Stepwise changes to an antibody Fv against a Prauserella zinc-finger protein

The starting design is an antibody Fv modelled against a transcription factor zinc-finger domain-containing protein from Prauserella, possibly just one domain of it.

Target sequence: MSNMSDAVPCPRCHGQGVVLTAKIVRTQELIRICDECDAVWPPDADLDVRRFVDFGTYMERQGFPGLWDEIVEL

Starting design: VH: EVQLVESGGGLVKPGGSLKLSCAASGFTSNYNYMSWVRQTPEKRLELVAHINYNGSFTYYPDTVKGRFTISRDNAKNTLYLQMSSLKSEDTAMYYCTREEPFSFAMAYWGQGTTLTVSS VL: DIVMTQSHKFMSTSVGDRVSITCKASQDIRDLLAWYQQRPGQSPKLLIYSASSRHTGVPDRFTGSGSGTDFTFTISSVQAEDLAVYYCQQAFLLPVTFGGGTKLEIK

The predicted pose of the binder on its target:
């Protein structure tokens, strides 16, 4: 479990998930991702409910699987 | 106030090499994706190379794969395109582009630099 | 690669008219579609992203619509400065690909 001060309720799913900081192993990119709905934000951006992308869509664009095995929680 | 400025274009013989540079200024974050896009004499736009914000992921279409290398130096706010084994079909205006994360759109374009490959 | 088709290479219109430019993708690209304007002698400029969202500073006479494979870009009241080539671009899969462009001529 992340530090409690770093836990952020996901604005897309109204707090059903928590937004985590993670790294995509294949690309070494830092992302923020909801552990319930898979919404992804840049690591240094405000969590705008209107400006996320789906993890599967983001990985698919690059030709990669949209599986959680592709990321490491930080 | 934000600006992208390409340089390094010119006339090169087939089989030659050339390196393009793109100086970025006025941006407050390096968390962005950058690309080189070329416009052919027929006015078609084509992606040439794409790079993520830290350089760990790059992409090249098959037409240039193995001949072109995209790189970036975030300390200098500069994007590069190293081109080798140049062909006449590489003749184009080359644009540096930048997209905001997850917008999936090239919000910023430089003025372009011209490459002519001719014997 | 995803082929983007703009069926009209040229369109002619008059100041004040409504004009629409179409773009068709060879497969479903969801709403990941952008429109660019290139005025004579200039680099492309982003107008619309995500099929229908206007980029900052773009006048509201420029609109986009569609999803899946069929997309439309509309200028509600053409101005003289809208003389340009308009390109669509899919952003769904690498390599991102552009339509062939539609040149708008103003009478």

All structures and effects on binding here are computed predictions, not measurements. Numbering runs sequentially along each chain.

Heavy-chain CDR-H2 lies along the target's Thr27 to Leu30, where a loop becomes a strand. CDR-H1 reaches that strand and the target's Pro42 loop, while CDR-H3 covers a largely nonpolar patch including Val40, Pro42, Val53 and Tyr58. The light chain meets the target helix bearing Thr57, Glu60 and Arg61. Each step modifies the best design so far, called the parent.

1. Light-chain F92Y adds a hydroxyl to a CDR-L3 ring that rests against target Glu60. Predicted binding after the change is on par with that of the parent. Tyr92 hydrogen-bonds to Glu60 and leans on target Thr57, but the new bond may merely replace one with water. The change is not kept.

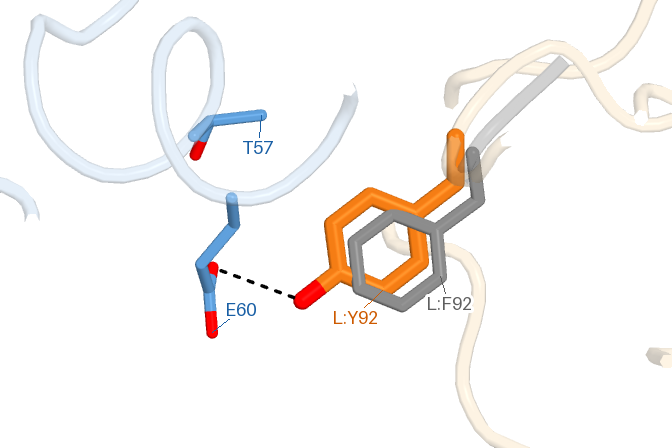
Light-chain F92Y beside target Thr57 and Glu60, with the old side chain gray, the new one orange and target residues blue. Here and below, any dashes link polar atoms that lie close in one sampled model; the text counts only contacts that most of the models share.

2. Heavy-chain F57T replaces a CDR-H2 ring that contacts target Thr27, Gln62 and Phe64. The predicted affinity class is unaltered. Threonine only grazes Thr27, and hydrogen bonds from heavy-chain Asn54 and light-chain Arg30 and Leu94 disappear. The contacts do not explain why these losses cost so little. The parent stays.

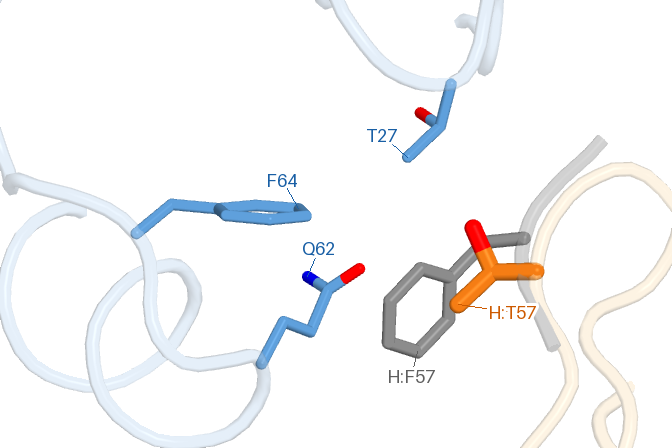
Heavy-chain F57T with target Thr27, Gln62 and Phe64.

3. Heavy-chain S56K/light-chain L94S changes a serine that hydrogen-bonds to the target's Thr27 backbone, and a leucine that touches target Gln62 and bonds backbone to backbone with Arg61. When you put both into the binder, predicted affinity falls. Neither new residue can be placed reliably. Lysine may crowd the Thr27 loop, or serine may leave the helix less covered, but the effects cannot be separated. Both are dropped.

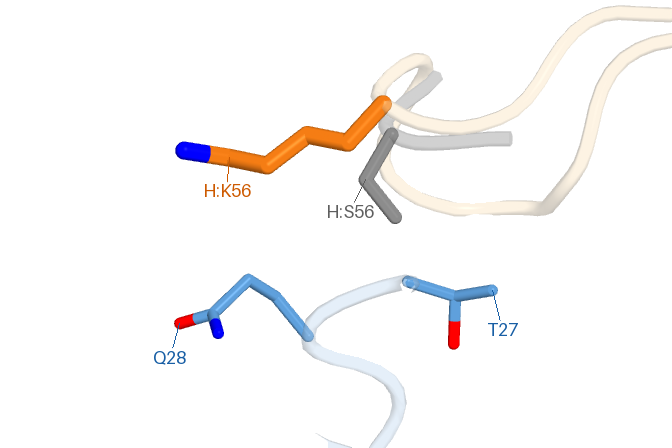
Heavy-chain S56K near target Thr27 and Gln28.

4. Light-chain L93E puts an acid in place of a CDR-L3 leucine lying against target Glu60. Modelled binding is worse than the parent's. The resulting geometry is uncertain, though repulsion between the new carboxylate and Glu60 is a plausible cause. The parent is retained.

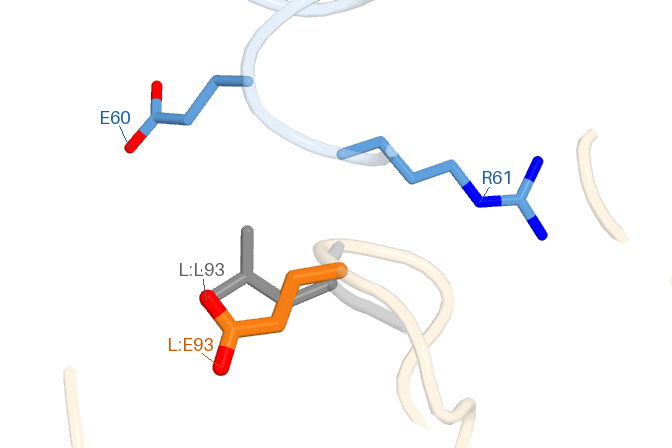
Light-chain L93E overlaid on the parent's pose, with target Glu60 and Arg61.

5. Heavy-chain Y33D/light-chain L93I changes that same leucine along with a CDR-H1 tyrosine that hydrogen-bonds to target Glu29 and Tyr58. The computed affinity class is improved. Asp33 forms a salt bridge with target Arg61, despite sitting near the like charge of Glu29. Ile93 only brushes the helix, and light-chain Arg30 and Phe92 let go of target Glu60, while heavy-chain Phe102 and Phe104 gain contact with target Ile31 and Thr57, respectively. The added pairing with Arg61 may outweigh the losses, although this step isolates neither change. Both are carried forward.

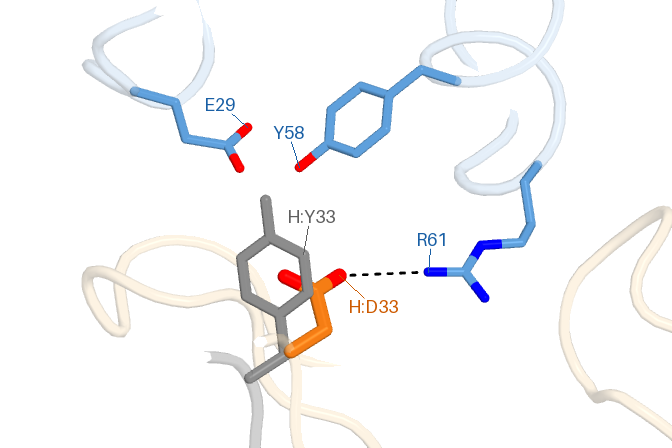
Heavy-chain Y33D among target Glu29, Tyr58 and Arg61.

6. Heavy-chain D33E/N54G lengthens the acid paired with target Arg61 and removes a CDR-H2 amide that bonds to the backbone of target Thr27 and Gln28. With these in the binder, expected affinity falls. Glu33 hydrogen-bonds to target Tyr58 and remains near Glu29, but loses the salt bridge. Gly54 makes no lasting contact, and neighboring heavy-chain Tyr53 loses its hold on the strand. A misplaced charge, a looser loop or both could be responsible. Neither change is kept.

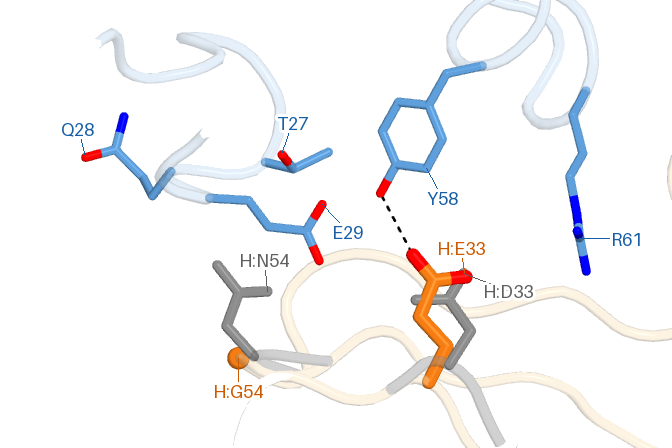
Heavy-chain D33E/N54G with target Thr27, Gln28, Glu29, Tyr58 and Arg61.

7. Heavy-chain E100D/F102K alters CDR-H3, where Glu100 skims target Arg51 and Phe102 nestles among target Ile31, Val40, Trp41, Pro42 and Tyr58. Predicted binding is far worse than the parent's. No dependable pose emerges. Putting a charged lysine into that nonpolar patch is probably costly, though the shortened acid may contribute too. The pair is discarded.

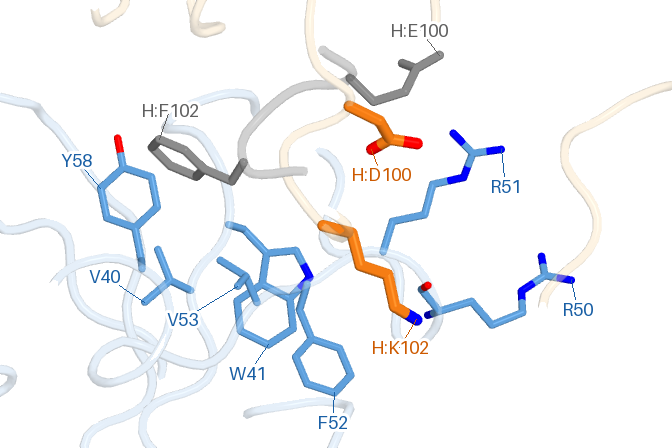
Heavy-chain E100D/F102K overlaid on the parent's pose, with target residues including Val40, Trp41, Arg51 and Tyr58.

8. Heavy-chain Y31R replaces a CDR-H1 ring lying across target Pro42, Pro43 and Asp44. The predicted affinity class is severely compromised. The arginine has no well-defined placement. Prolines offer good surfaces for aromatic rings, and a flexible cation is likely a poor substitute even with Asp44 nearby. Tyr31 stays.

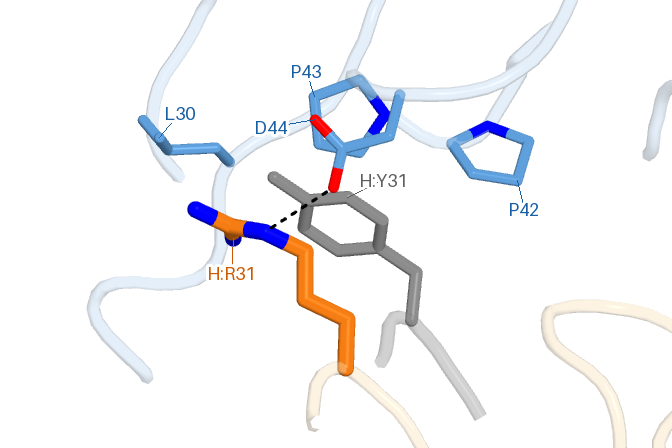
Heavy-chain Y31R beside target Leu30, Pro42, Pro43 and Asp44.

9. Heavy-chain N54V swaps the amide bonded to the target's Thr27 and Gln28 backbone for a small branched side chain. When you put it into the binder, computed affinity holds. Val54 rests on target Glu29, which loses its hydrogen bond from heavy-chain Asn52, and packing shifts along the target helix. Nonpolar contact may roughly repay the lost bonds. The parent is unchanged.

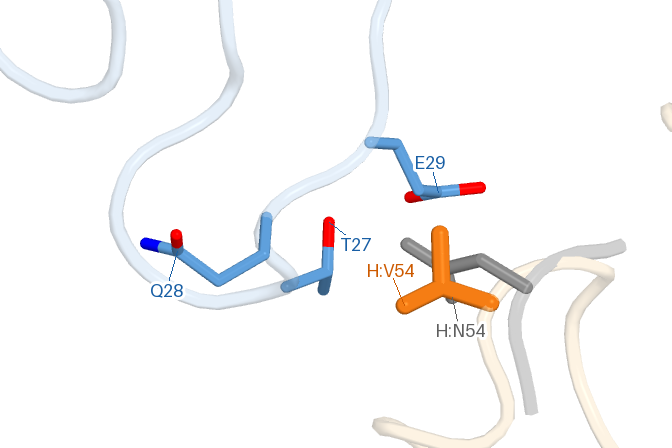
Heavy-chain N54V with target Thr27, Gln28 and Glu29.

10. Light-chain I93L restores the starting leucine where isoleucine only brushes target Glu60 and Arg61. Modelled binding is on par with the parent's. Leu93 again lies against Glu60, and light-chain Arg30 and Phe92 recover their contacts with it, apparently to little benefit. This variant differs from the start only by heavy-chain Y33D, which points to Asp33 as the source of the gain in step 5. Ile93 remains in the parent.

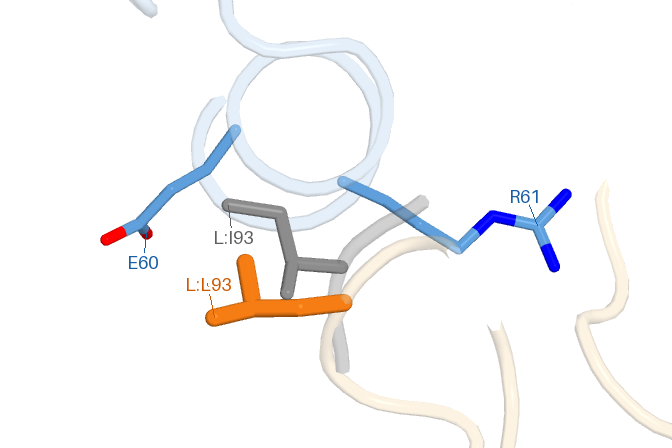
Light-chain I93L next to target Glu60 and Arg61.

11. Heavy-chain F104L shrinks a CDR-H3 residue that contacts target Val53, Thr57, Tyr58 and Arg61. The predicted affinity class is improved. Leu104 keeps only the contacts with Val53 and Arg61, so added contact does not explain the gain. A smaller, more adaptable nonpolar side chain may fit more easily between the target's loop and helix. Leu104 is carried forward.

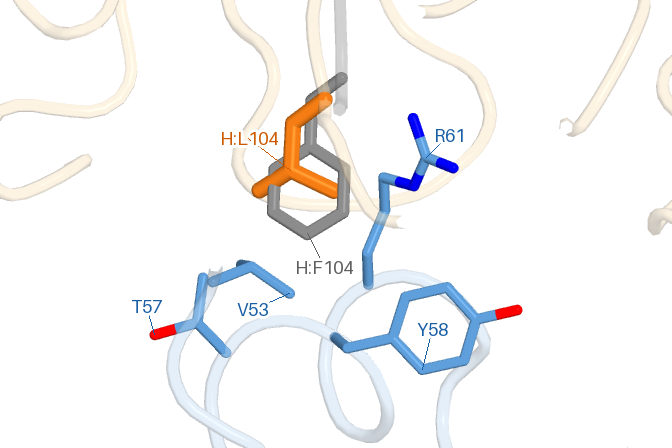
Heavy-chain F104L among target Val53, Thr57, Tyr58 and Arg61.

12. Heavy-chain Y53G/P101V removes a CDR-H2 tyrosine that lies on target Glu29 and bonds to the Leu30 backbone, and replaces a CDR-H3 proline touching target Pro42. With both in the binder, predicted affinity falls. Gly53 scarcely reaches Glu29. Val101 touches target Val53 as well as Pro42, while heavy-chain Tyr31 loses Pro42. Losing the tyrosine's grip on the strand may outweigh anything valine adds, but neither change is tested alone. The parent stays.

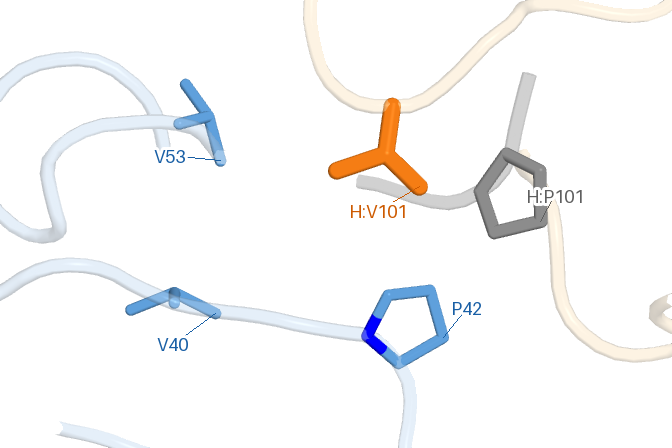
Heavy-chain P101V with target Val40, Pro42 and Val53.

13. Heavy-chain N54V returns in the parent carrying Leu104, where Asn54 bonds to the target's Thr27 backbone. Expected binding matches that of the parent. Valine again settles on target Glu29, while heavy-chain Asp33 gains a hydrogen bond to target Tyr58 and light-chain Arg30 loses its bond to target Thr57. The amide thus seems replaceable in both backgrounds. The change is not adopted.

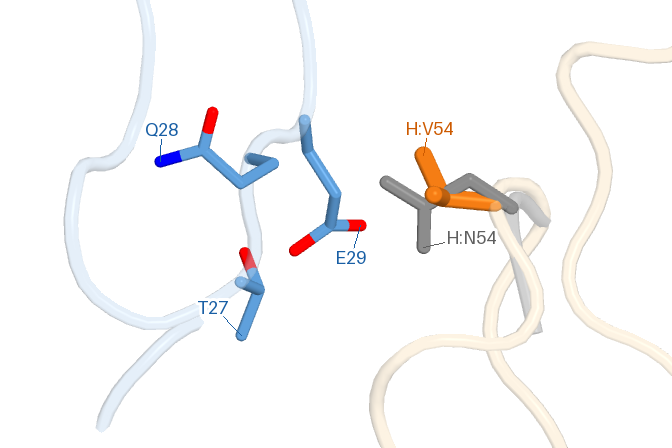
Heavy-chain N54V alongside target Thr27, Gln28 and Glu29.

14. Light-chain I93D places a short acid where isoleucine lightly touches target Glu60 and Arg61. The computed affinity class is compromised. Asp93 makes the same glancing contacts, so packing offers no explanation. Charges act at a distance, however, and repulsion from Glu60 would fit both this result and the glutamate in step 4. Ile93 is retained.

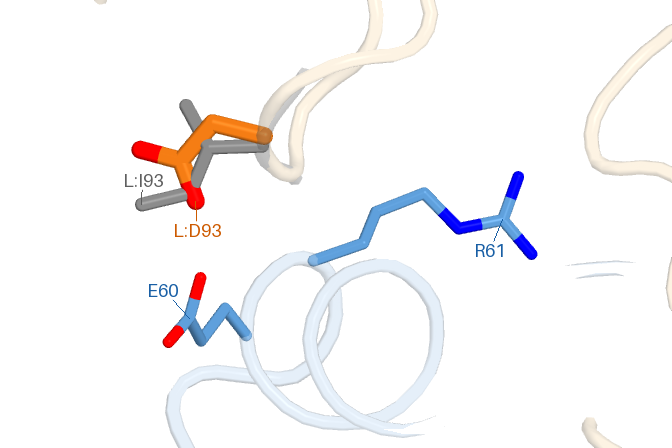
Light-chain I93D near target Glu60 and Arg61.

15. Heavy-chain Y31F removes the hydroxyl from the ring covering target Pro42, Pro43 and Asp44. When you put it into the binder, modelled affinity holds. Phe31 covers the same residues. Taken with the arginine in step 8, this suggests that the ring matters and the hydroxyl is dispensable. The parent keeps tyrosine.

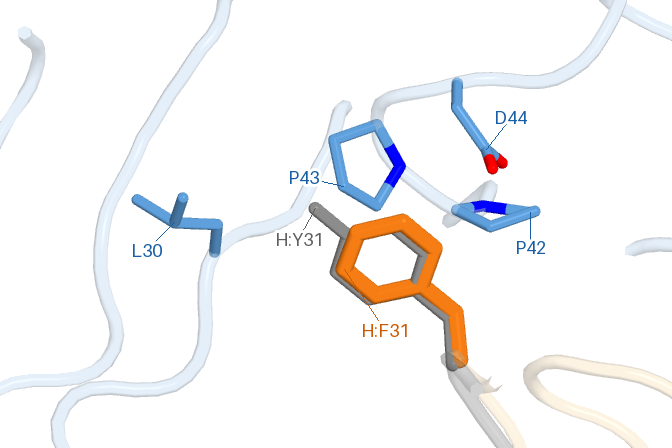
Heavy-chain Y31F with target Leu30, Pro42, Pro43 and Asp44.

16. Heavy-chain N52K introduces a long cation at a CDR-H2 position resting against target Glu29. Predicted binding is far worse than that of the parent. The lysine cannot be placed with confidence, so there is no evidence of the salt bridge that the opposite charges suggest. The site may have room only for a compact side chain. Asn52 stays.

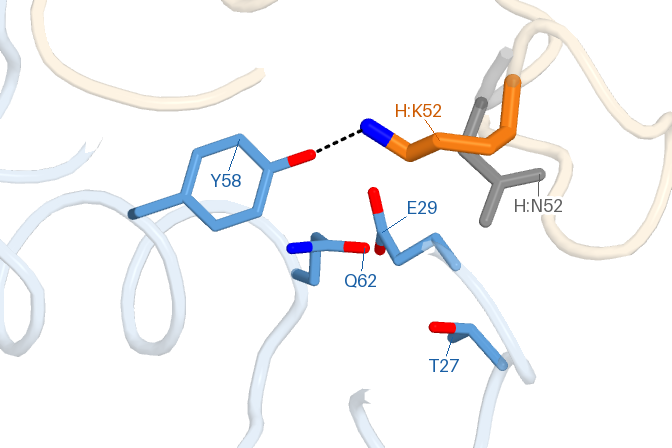
Heavy-chain N52K amid target Thr27, Glu29, Tyr58 and Gln62.

17. Heavy-chain E99F/light-chain L32E removes a CDR-H3 acid paired with target Arg61 and puts an acid in place of a CDR-L1 leucine touching target Thr57. The predicted affinity class is severely compromised. Phe99 finds no stable contact. Light-chain Glu32 does pair with Arg61, but heavy-chain Asp33 no longer does, and heavy-chain Leu104 leaves target Val53. The new salt bridge seems unable to replace the heavy-chain arrangement around Arg61, though either change could contribute to the loss. Both are dropped.

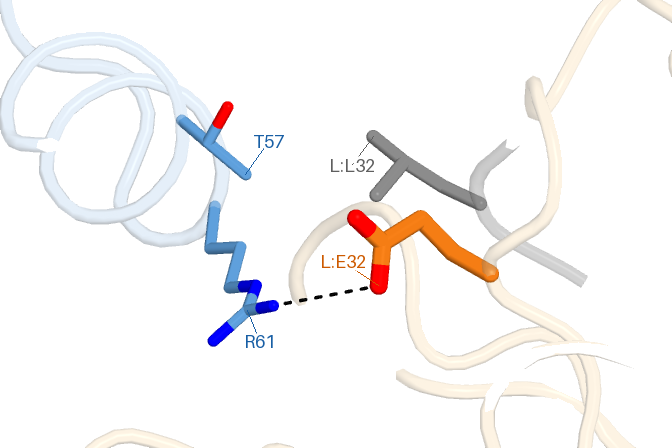
Light-chain L32E beside target Thr57 and Arg61.

18. Heavy-chain P101I replaces the CDR-H3 proline on target Pro42 with a larger, branched side chain. With it in the binder, predicted affinity rises. Ile101 spans target Pro42, Val53 and Tyr58. Heavy-chain Phe102 trades target Ile31 and Val40 for Arg51 and Phe52, and heavy-chain Tyr31 gives up Pro42. Isoleucine probably fills the nonpolar patch more fully, which also makes Y53G the likelier liability in step 12. Ile101 is kept.

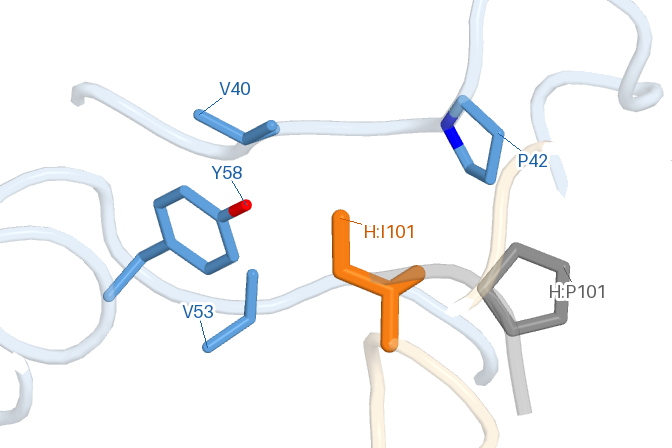
Heavy-chain P101I among target Val40, Pro42, Val53 and Tyr58.

The best design overall comes from step 18 and carries heavy-chain Y33D/P101I/F104L with light-chain L93I. It is predicted to bind far better than the start, and its interface is modelled with confidence.

Final design: VH: EVQLVESGGGLVKPGGSLKLSCAASGFTSNYNDMSWVRQTPEKRLELVAHINYNGSFTYYPDTVKGRFTISRDNAKNTLYLQMSSLKSEDTAMYYCTREEIFSLAMAYWGQGTTLTVSS VL: DIVMTQSHKFMSTSVGDRVSITCKASQDIRDLLAWYQQRPGQSPKLLIYSASSRHTGVPDRFTGSGSGTDFTFTISSVQAEDLAVYYCQQAFILPVTFGGGTKLEIK

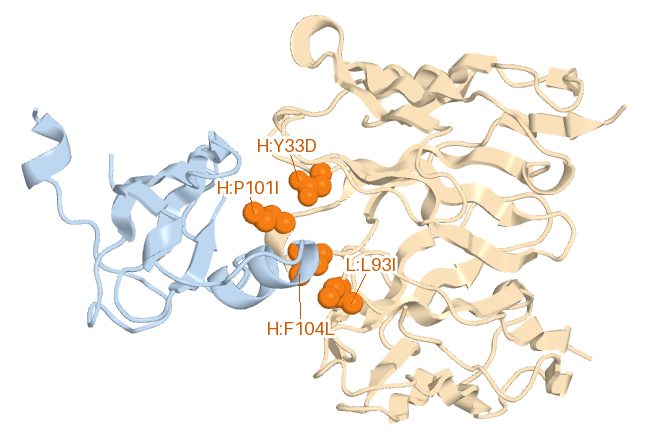
The whole final complex, with the target pale blue, the binder pale orange and side chains that differ from the start as orange spheres.

Against this target, the predictions favor acids around Arg61, supplied by heavy-chain Asp33 and Glu99. They also favor nonpolar CDR-H3 side chains sized to the surface: isoleucine at heavy-chain 101 over target Pro42, Val53 and Tyr58, and leucine at 104 against Val53 and Arg61, with the binder's Phe102 retained between them. Heavy-chain 31 needs an aromatic ring by the target's proline loop, and either tyrosine or phenylalanine serves. Along the target's Glu29 strand, the predictions support keeping the compact heavy-chain Asn52 and probably Tyr53.

There is more latitude at heavy-chain 54 and 57 and light-chain 92, which tolerate valine, threonine and tyrosine, respectively, and light-chain 93 accepts leucine or isoleucine. The predictions disfavor an acid at light-chain 93 beside target Glu60, and long cations at heavy-chain 31 or 52 even though target acids lie close by. On the less certain evidence of paired changes, they also argue against lysine at heavy-chain 102, glycine at heavy-chain 53 or 54, and disturbing the acids that hold target Arg61.